# Nanobody substitutions against a ribbon-helix-helix antitoxin

The target was the ribbon-helix-helix domain protein that forms the antitoxin component of a toxin-antitoxin system.

Target sequence: MEKKIKTGEKEVKMVSIKVTEDFLDKFDLSVRYEAGTVLEFDEERAQDVVGRGLAEYAEPELPQG

Starting nanobody (VHH), numbered sequentially along the chain: EVQLQASGGGLVQAGGSLRLSCAASGRTFSIYTMAWFRQAPGKEREFVTAIRVIDGSTSYTDSVKGRFTISRDNAKNTVYLEMNSLKPEDTAVYYCATEPPSGSGLPLRDSGYNYWGQGTQVTVSS

This is the structural model for those sequences.
Amino acid sequence: MEKKIKTGEKEVKMVSIKVTEDFLDKFDLSVRYEAGTVLEFDEERAQDVVGRGLAEYAEPELPQG
Amino acid sequence: EVQLQASGGGLVQAGGSLRLSCAASGRTFSIYTMAWFRQAPGKEREFVTAIRVIDGSTSYTDSVKGRFTISRDNAKNTVYLEMNSLKPEDTAVYYCATEPPSGSGLPLRDSGYNYWGQGTQVTVSS
Repeated sequence: MEKKIKTGEKEVKMVSIKVTEDFLDKFDLSVRYEAGTVLEFDEERAQDVVGRGLAEYAEPELPQG
Repeated sequence: EVQLQASGGGLVQAGGSLRLSCAASGRTFSIYTMAWFRQAPGKEREFVTAIRVIDGSTSYTDSVKGRFTISRDNAKNTVYLEMNSLKPEDTAVYYCATEPPSGSGLPLRDSGYNYWGQGTQVTVSS
């Protein structure tokens, strides 16, 4: 687990999640995430949807190559 | 502490129109999203449409796209569902609902919503 230290520029870190229950993007309701889809969310959003049971953290995908 | 009141249901012939209203009281209109669900006899309650109250962003389930319009009147703490080109398949009890003001995802299942209005019956005859 990465420890966050206040020492520099703010960076947006992306994590992989797998959707477990269909939901809409709350900031843009025209965007629908379907169960089974693997997505990249920033850490704050990921923690929110995982904590609410809409998604789970995905295993890091092995990059092709 | 939050109260939602849905109204405007009725009996209408296929091809007809109805407008439903969902009035909120208490502190609920500062919440982010208002949604409509419906439940036909013998079926699970299903998502119909939602509106993000602050900016009017909307979503519709496929079966109602182009026929239903959701809108808001923030001064009256009210959301409307304008239903056009109604079909017998639209017959259901319609509920408005909202989630707590939080999060970055809007659930499509009824279990994700904590605040519900009483339903209003819409019956579409063929």

None of these binders was made or assayed, and all structures and binding effects are computed predictions.

## R109L/S111N

The first variant replaced R109 and S111 in CDR3 of the starting design, which had no reliable pose and thus no assignable contacts. By the score it was inferior, so the start remained the incumbent, or best design so far. The variant also lacked a dependable pose, leaving the decline unexplained.

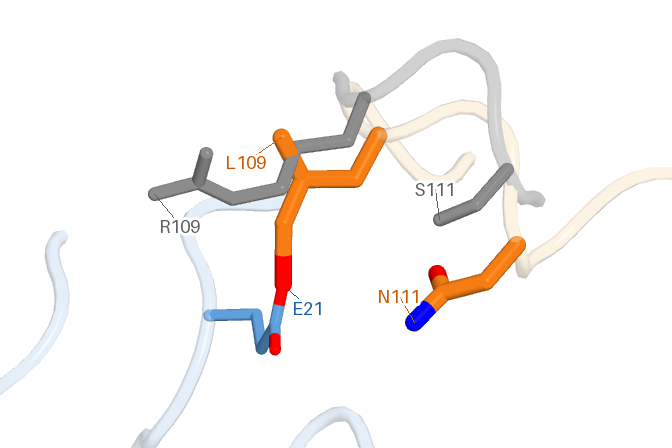
R109L/S111N near target E21, with old side chains in gray, new ones in orange and target residues in blue. Dashes in these pictures mark polar contacts in a single prediction; the discussion ignores those that don't recur across predictions.

## R52N/L106A

Binder R52 in CDR2 lost its charge and L106 in CDR3 was shortened; neither had known contacts. The score was essentially unchanged, and the incumbent stayed. Placement on the target remained uncertain.

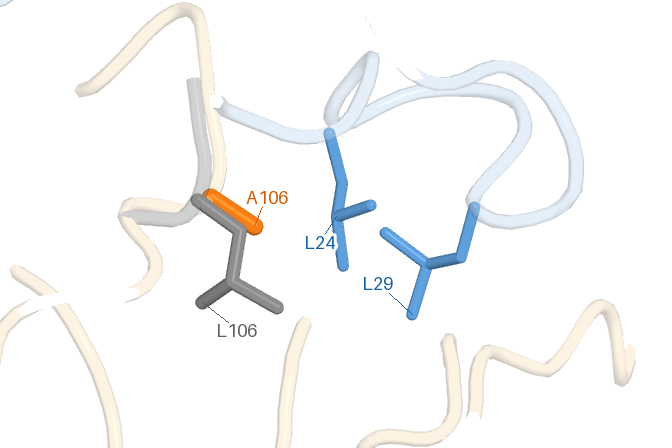
L106A with target L24 and L29.

## S57A/E99Y

These substitutions removed a CDR2 hydroxyl and exchanged a CDR3 acid for an aromatic ring, both without established partners. The variant scored about level with the incumbent and was not kept. No credible pose emerged.

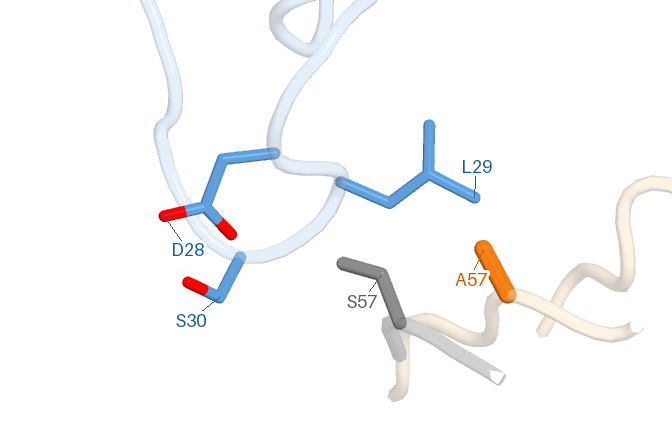
S57A with target D28, L29 and S30.

## T33S/R52F

Binder T33 in CDR1 lost a methyl group and binder R52 became aromatic, again without known contacts. The pair was inferior by the score. With the pose unresolved, no structural cause could be assigned.

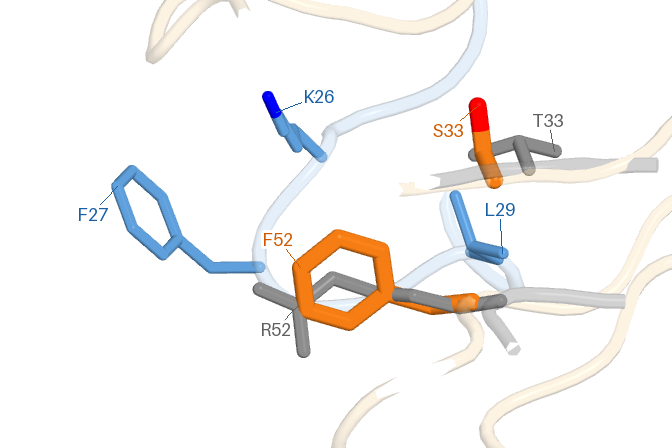
T33S/R52F with target K26, F27 and L29.

## A50Y/R52N/S57R/L106V

Three CDR2 substitutions accompanied a smaller aliphatic residue in CDR3, all at positions with undefined contacts. The score was comparable to the incumbent's, which was retained. The variant still had no settled pose.

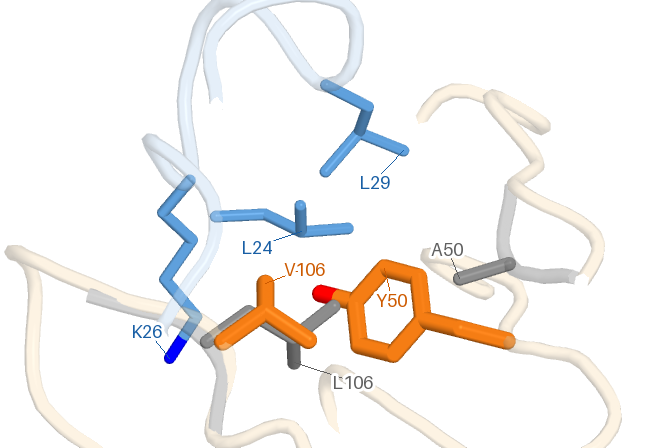
A50Y/L106V with target L24, K26 and L29.

## G105K/R109H

In the still unplaced CDR3, G105 gained a positive side chain and R109 became histidine. This variant was inferior by the score. Its pose was too uncertain to show why.

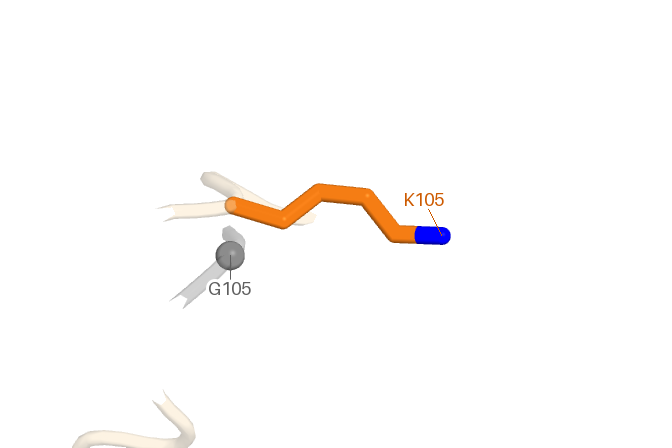
G105K, with the old binder laid onto the new pose and no target residue near enough to draw.

## A50G/S104R

A50 in CDR2 lost its methyl group and S104 in CDR3 became a long cation; neither had identified partners. The score rated the result inferior to the starting design. Again, there was no trustworthy interface to interpret.

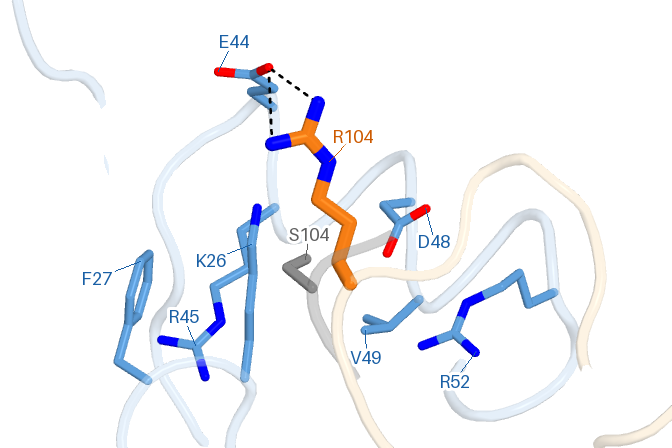
S104R with target residues including K26, R45, D48 and R52.

## V53W/G105D

V53 in CDR2 became tryptophan and G105 in CDR3 became aspartate, both without defined contacts beforehand. The variant was far superior by the score and became the incumbent.

A confident pose appeared. Binder D105 formed a salt bridge with target R45, hydrogen-bonded to the backbone of target K26, and used its own backbone to bond to target R52. It also packed against target F23, K26 and V49, though near the like charges of D25 and D48. Binder W53 made no persistent contact. The aspartate probably anchored CDR3 between the target's loop and helix, but the substitutions were not tested separately.

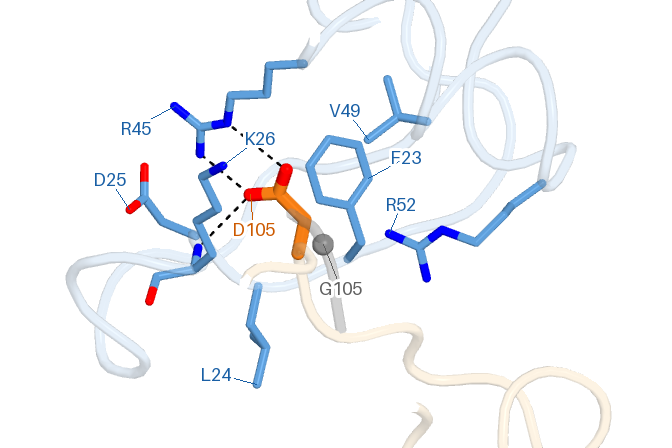
G105D with target residues including F23, K26, R45, V49 and R52.

## S102R/S104R

Two CDR3 serines became arginines. S102 had no stable contact, while S104 only grazed target K26, D48 and R52. Superior by the score, this variant replaced the incumbent.

Binder R104 formed a salt bridge with target D48 and packed against target R52 despite their shared charge; R102 made no steady contact. Binder S57 gained hydrogen bonds to target D28 and the L29 backbone, and packed on L29. The new salt bridge plausibly helped. S104R had been part of an inferior variant earlier, so any benefit may depend on context, such as the presence of D105.

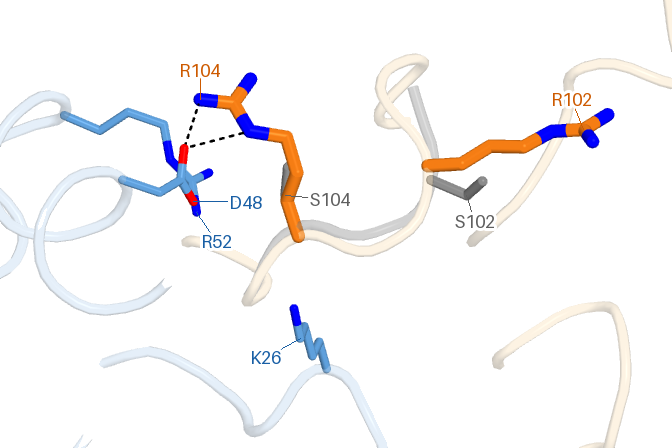
S102R/S104R with target K26, D48 and R52.

## I54S/N114D

Binder I54 in CDR2 became small and polar, and N114 in CDR3 became acidic. Neither had touched the target consistently. The variant proved inferior by the score.

The new residues were also disengaged, but binder S57 lost its contacts with target D28 and L29. This suggested an indirect effect on CDR2 placement.

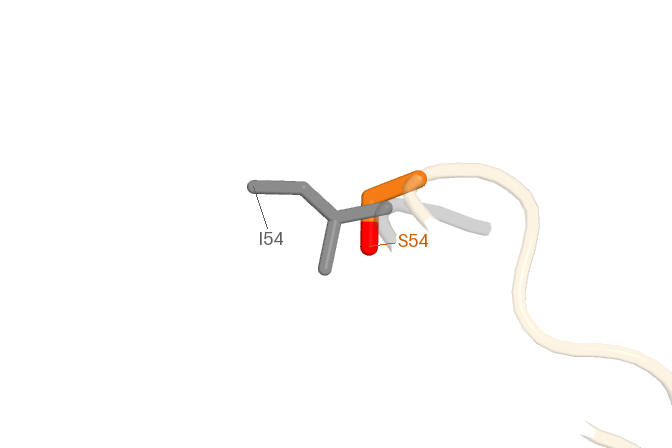
I54S, with no target residue within drawing range.

## R52Y/T58F/R104Q/L108Y

In CDR2, binder R52 had bonded to the target K26 backbone and packed on L29, while T58 shared a backbone hydrogen bond with target S30. In CDR3, R104 had paired with target D48, and L108 lay against target D22, L24 and R32. Replacing all four gave a variant inferior by the score.

Binder Y52 and Y108 preserved the packing, but the bonds to target K26 and S30 disappeared, as did the S57 contacts. Neutral Q104 still touched target D48 and R52 without a salt bridge. These polar losses probably contributed, in unknown proportions.

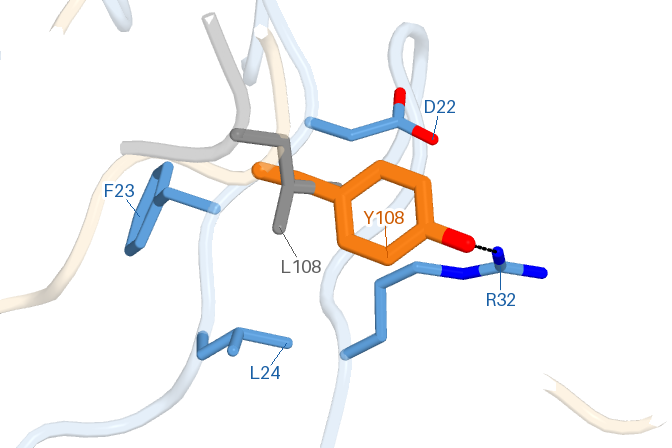
L108Y with target D22, F23, L24 and R32.

## R52S/R104K/L106M/P107L

This variant changed binder R52 and R104, the partners of target K26 and D48, along with L106 and P107. L106 had bonded backbone to backbone with target L24 and packed on L24 and L29; P107 rested on target L54. It was far inferior by the score.

Binder K104 kept the salt bridge, and M106 and L107 kept their predecessors' contacts. Binder S52 no longer bonded to target K26, and S57 lost its bond to D28. These changes hardly explained so large a decline, although replacing proline may also have loosened CDR3.

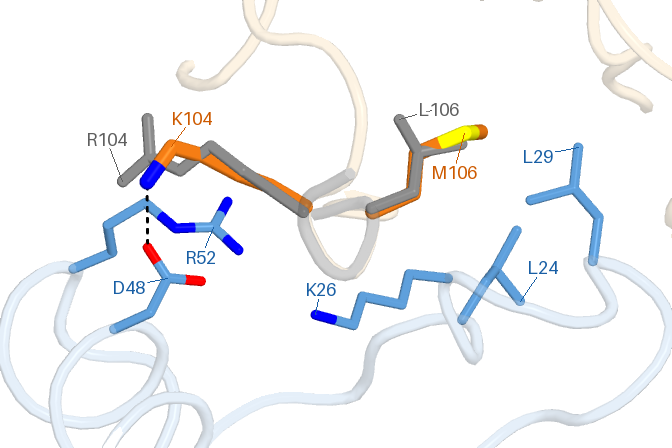
R104K/L106M with target L24, K26, L29, D48 and R52.

## F29S/Y32D/E99F/D110A

Two CDR1 aromatics became polar and two CDR3 acids became nonpolar. Only binder Y32 had reached the target, brushing K26. The score placed this variant superior to the incumbent, and all four substitutions were carried forward.

Of the new residues, only F99 made contact, lightly, with target R52. Binder R52 gained packing on target K26, while the S57 bond to target D28 and the P107 contact with target L54 were lost. The contacts did not clearly account for the gain.

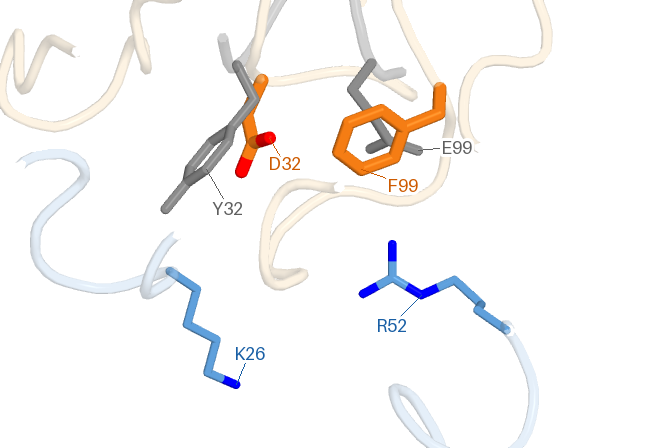
Y32D/E99F with target K26 and R52.

## I51L/S57M/T58S/L108W

In CDR2, I51 and T58 had lightly touched target L29, T58 also S30, and S57 had packed on L29 and bonded to its backbone. L108 in CDR3 lay against target D22, L24 and R32. The substituted design was far inferior by the score.

No reliable pose remained. Loss of the S57 hydroxyl or the bulk of tryptophan may have disrupted the fit, but neither was isolated.

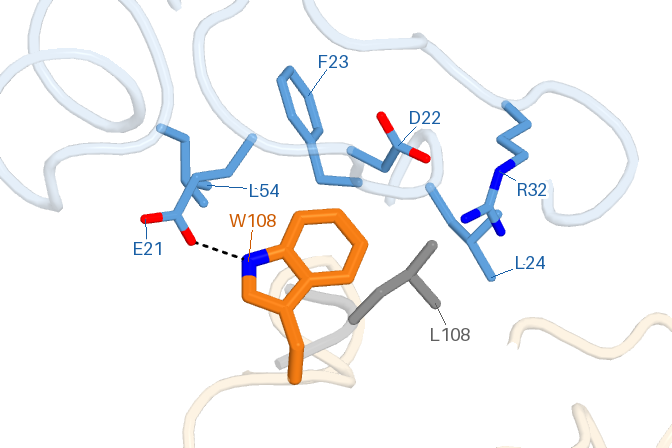
L108W with target residues including D22, L24 and R32.

## R104W/D105G

Binder R104 and D105, which had formed salt bridges with target D48 and R45 respectively, became tryptophan and glycine. By the score, the variant was far inferior.

W104 packed on target F27, R45 and D48 and made backbone hydrogen bonds to K26 and D48. G105 kept only the backbone bond to target R52. Binder D32 gained a salt bridge with target K26, but binder R52 and S57 left target L29. The new contacts apparently could not replace the original charge pairs and CDR2 packing.

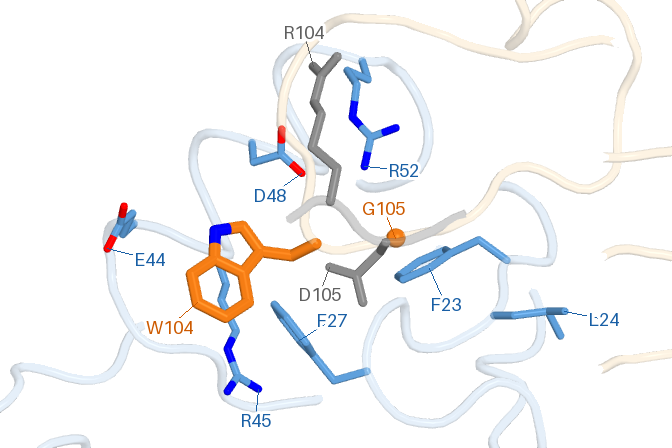
R104W/D105G with target residues including F27, R45, D48 and R52.

## D105I/L108I

Isoleucine replaced both D105, the partner of target R45 and K26, and L108, which had packed on target D22, L24 and R32. This pair was far inferior by the score.

The pose became uncertain. Isoleucine can form neither a salt bridge nor side-chain hydrogen bonds, so the result fitted an anchoring role for D105, though branching at position 108 may have contributed.

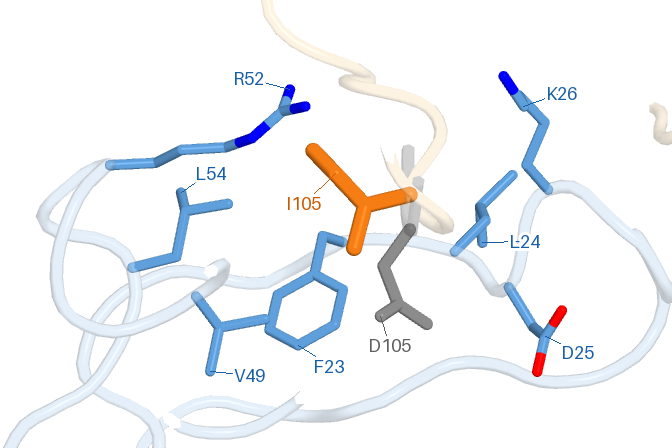
D105I with target residues including F23, K26, V49 and R52.

## A50Y/R109H

A50 in CDR2 had just reached target L29, and R109 in CDR3 had formed a salt bridge with target E21. With tyrosine and histidine in their places, the score was about the same, and the incumbent stood.

Binder Y50 packed on target L24 and L29, while H109 hydrogen-bonded to E21 and packed on E21 and D22. Binder P107 gained packing on target R52 and L54, and L108 a backbone bond to D22. These gains seemingly offset the lost salt bridge, binder R52's contacts with target K26, and the S57 bond to L29.

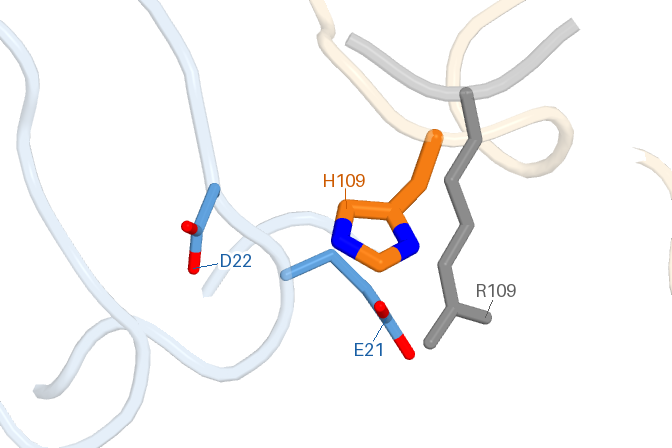
R109H with target E21 and D22.

## A50S/L106I

Binder A50, at the edge of target L29, became serine. L106, which had bonded to the target L24 backbone and packed on L24 and L29, became isoleucine. The variant was inferior by the score.

I106 preserved those contacts, but S50 made no lasting contact, and binder S57 and S59 lost their bonds to the target L29 backbone. Binder G103, R104 and P107 gained contacts with target D48, K26 and L54, respectively. The weaker CDR2 engagement may have outweighed them.

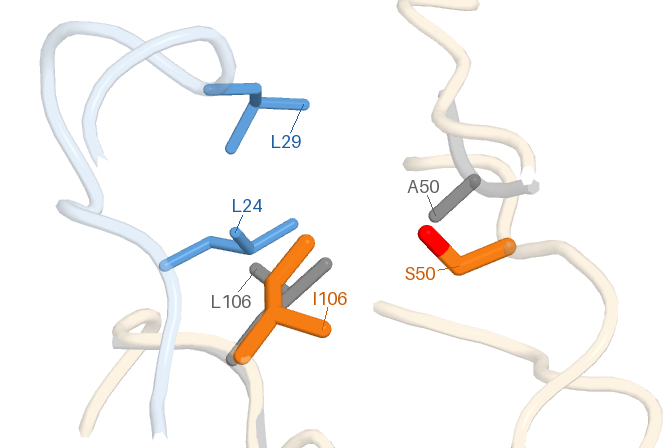
A50S/L106I with target L24 and L29.

## F29S/Y32D/V53W/E99F/S102R/S104R/G105D/D110A

The best design combined these substitutions. It was far superior to the start by the score and had a confident predicted interface.

Final sequence: EVQLQASGGGLVQAGGSLRLSCAASGRTSSIDTMAWFRQAPGKEREFVTAIRWIDGSTSYTDSVKGRFTISRDNAKNTVYLEMNSLKPEDTAVYYCATFPPRGRDLPLRASGYNYWGQGTQVTVSS

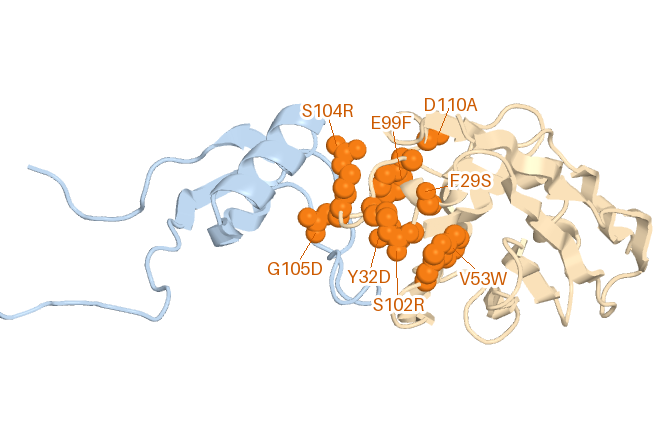
The final complex, with the target in pale blue, the binder in pale orange and side chains that differ from the start as orange spheres.

The predictions favored a binder that spans the target's E21–R32 loop and the helix bearing R45, D48, V49 and R52. At the helix, they favored adjacent opposite charges in CDR3: aspartate at 105 facing target R45, and arginine at 104 facing D48. Lysine at 104 kept that pairing but appeared only in a far inferior variant.

Along the loop, the preferred binder used L106 against target L24 and L29, L108 against D22, L24 and R32, and R109 opposite E21, where histidine was tolerated alongside A50Y. Hydrogen bonds also mattered in the model: binder R52 and G103 engaged target K26, the small polar S57 and S59 engaged the L29 backbone, and L106 paired with the L24 backbone.

The predictions disfavored variants that removed the acid at 105, neutralized 104, put an aromatic at 108 or pulled CDR2 away from target L29. Because every variant combined substitutions, these preferences remain inferences about individual positions.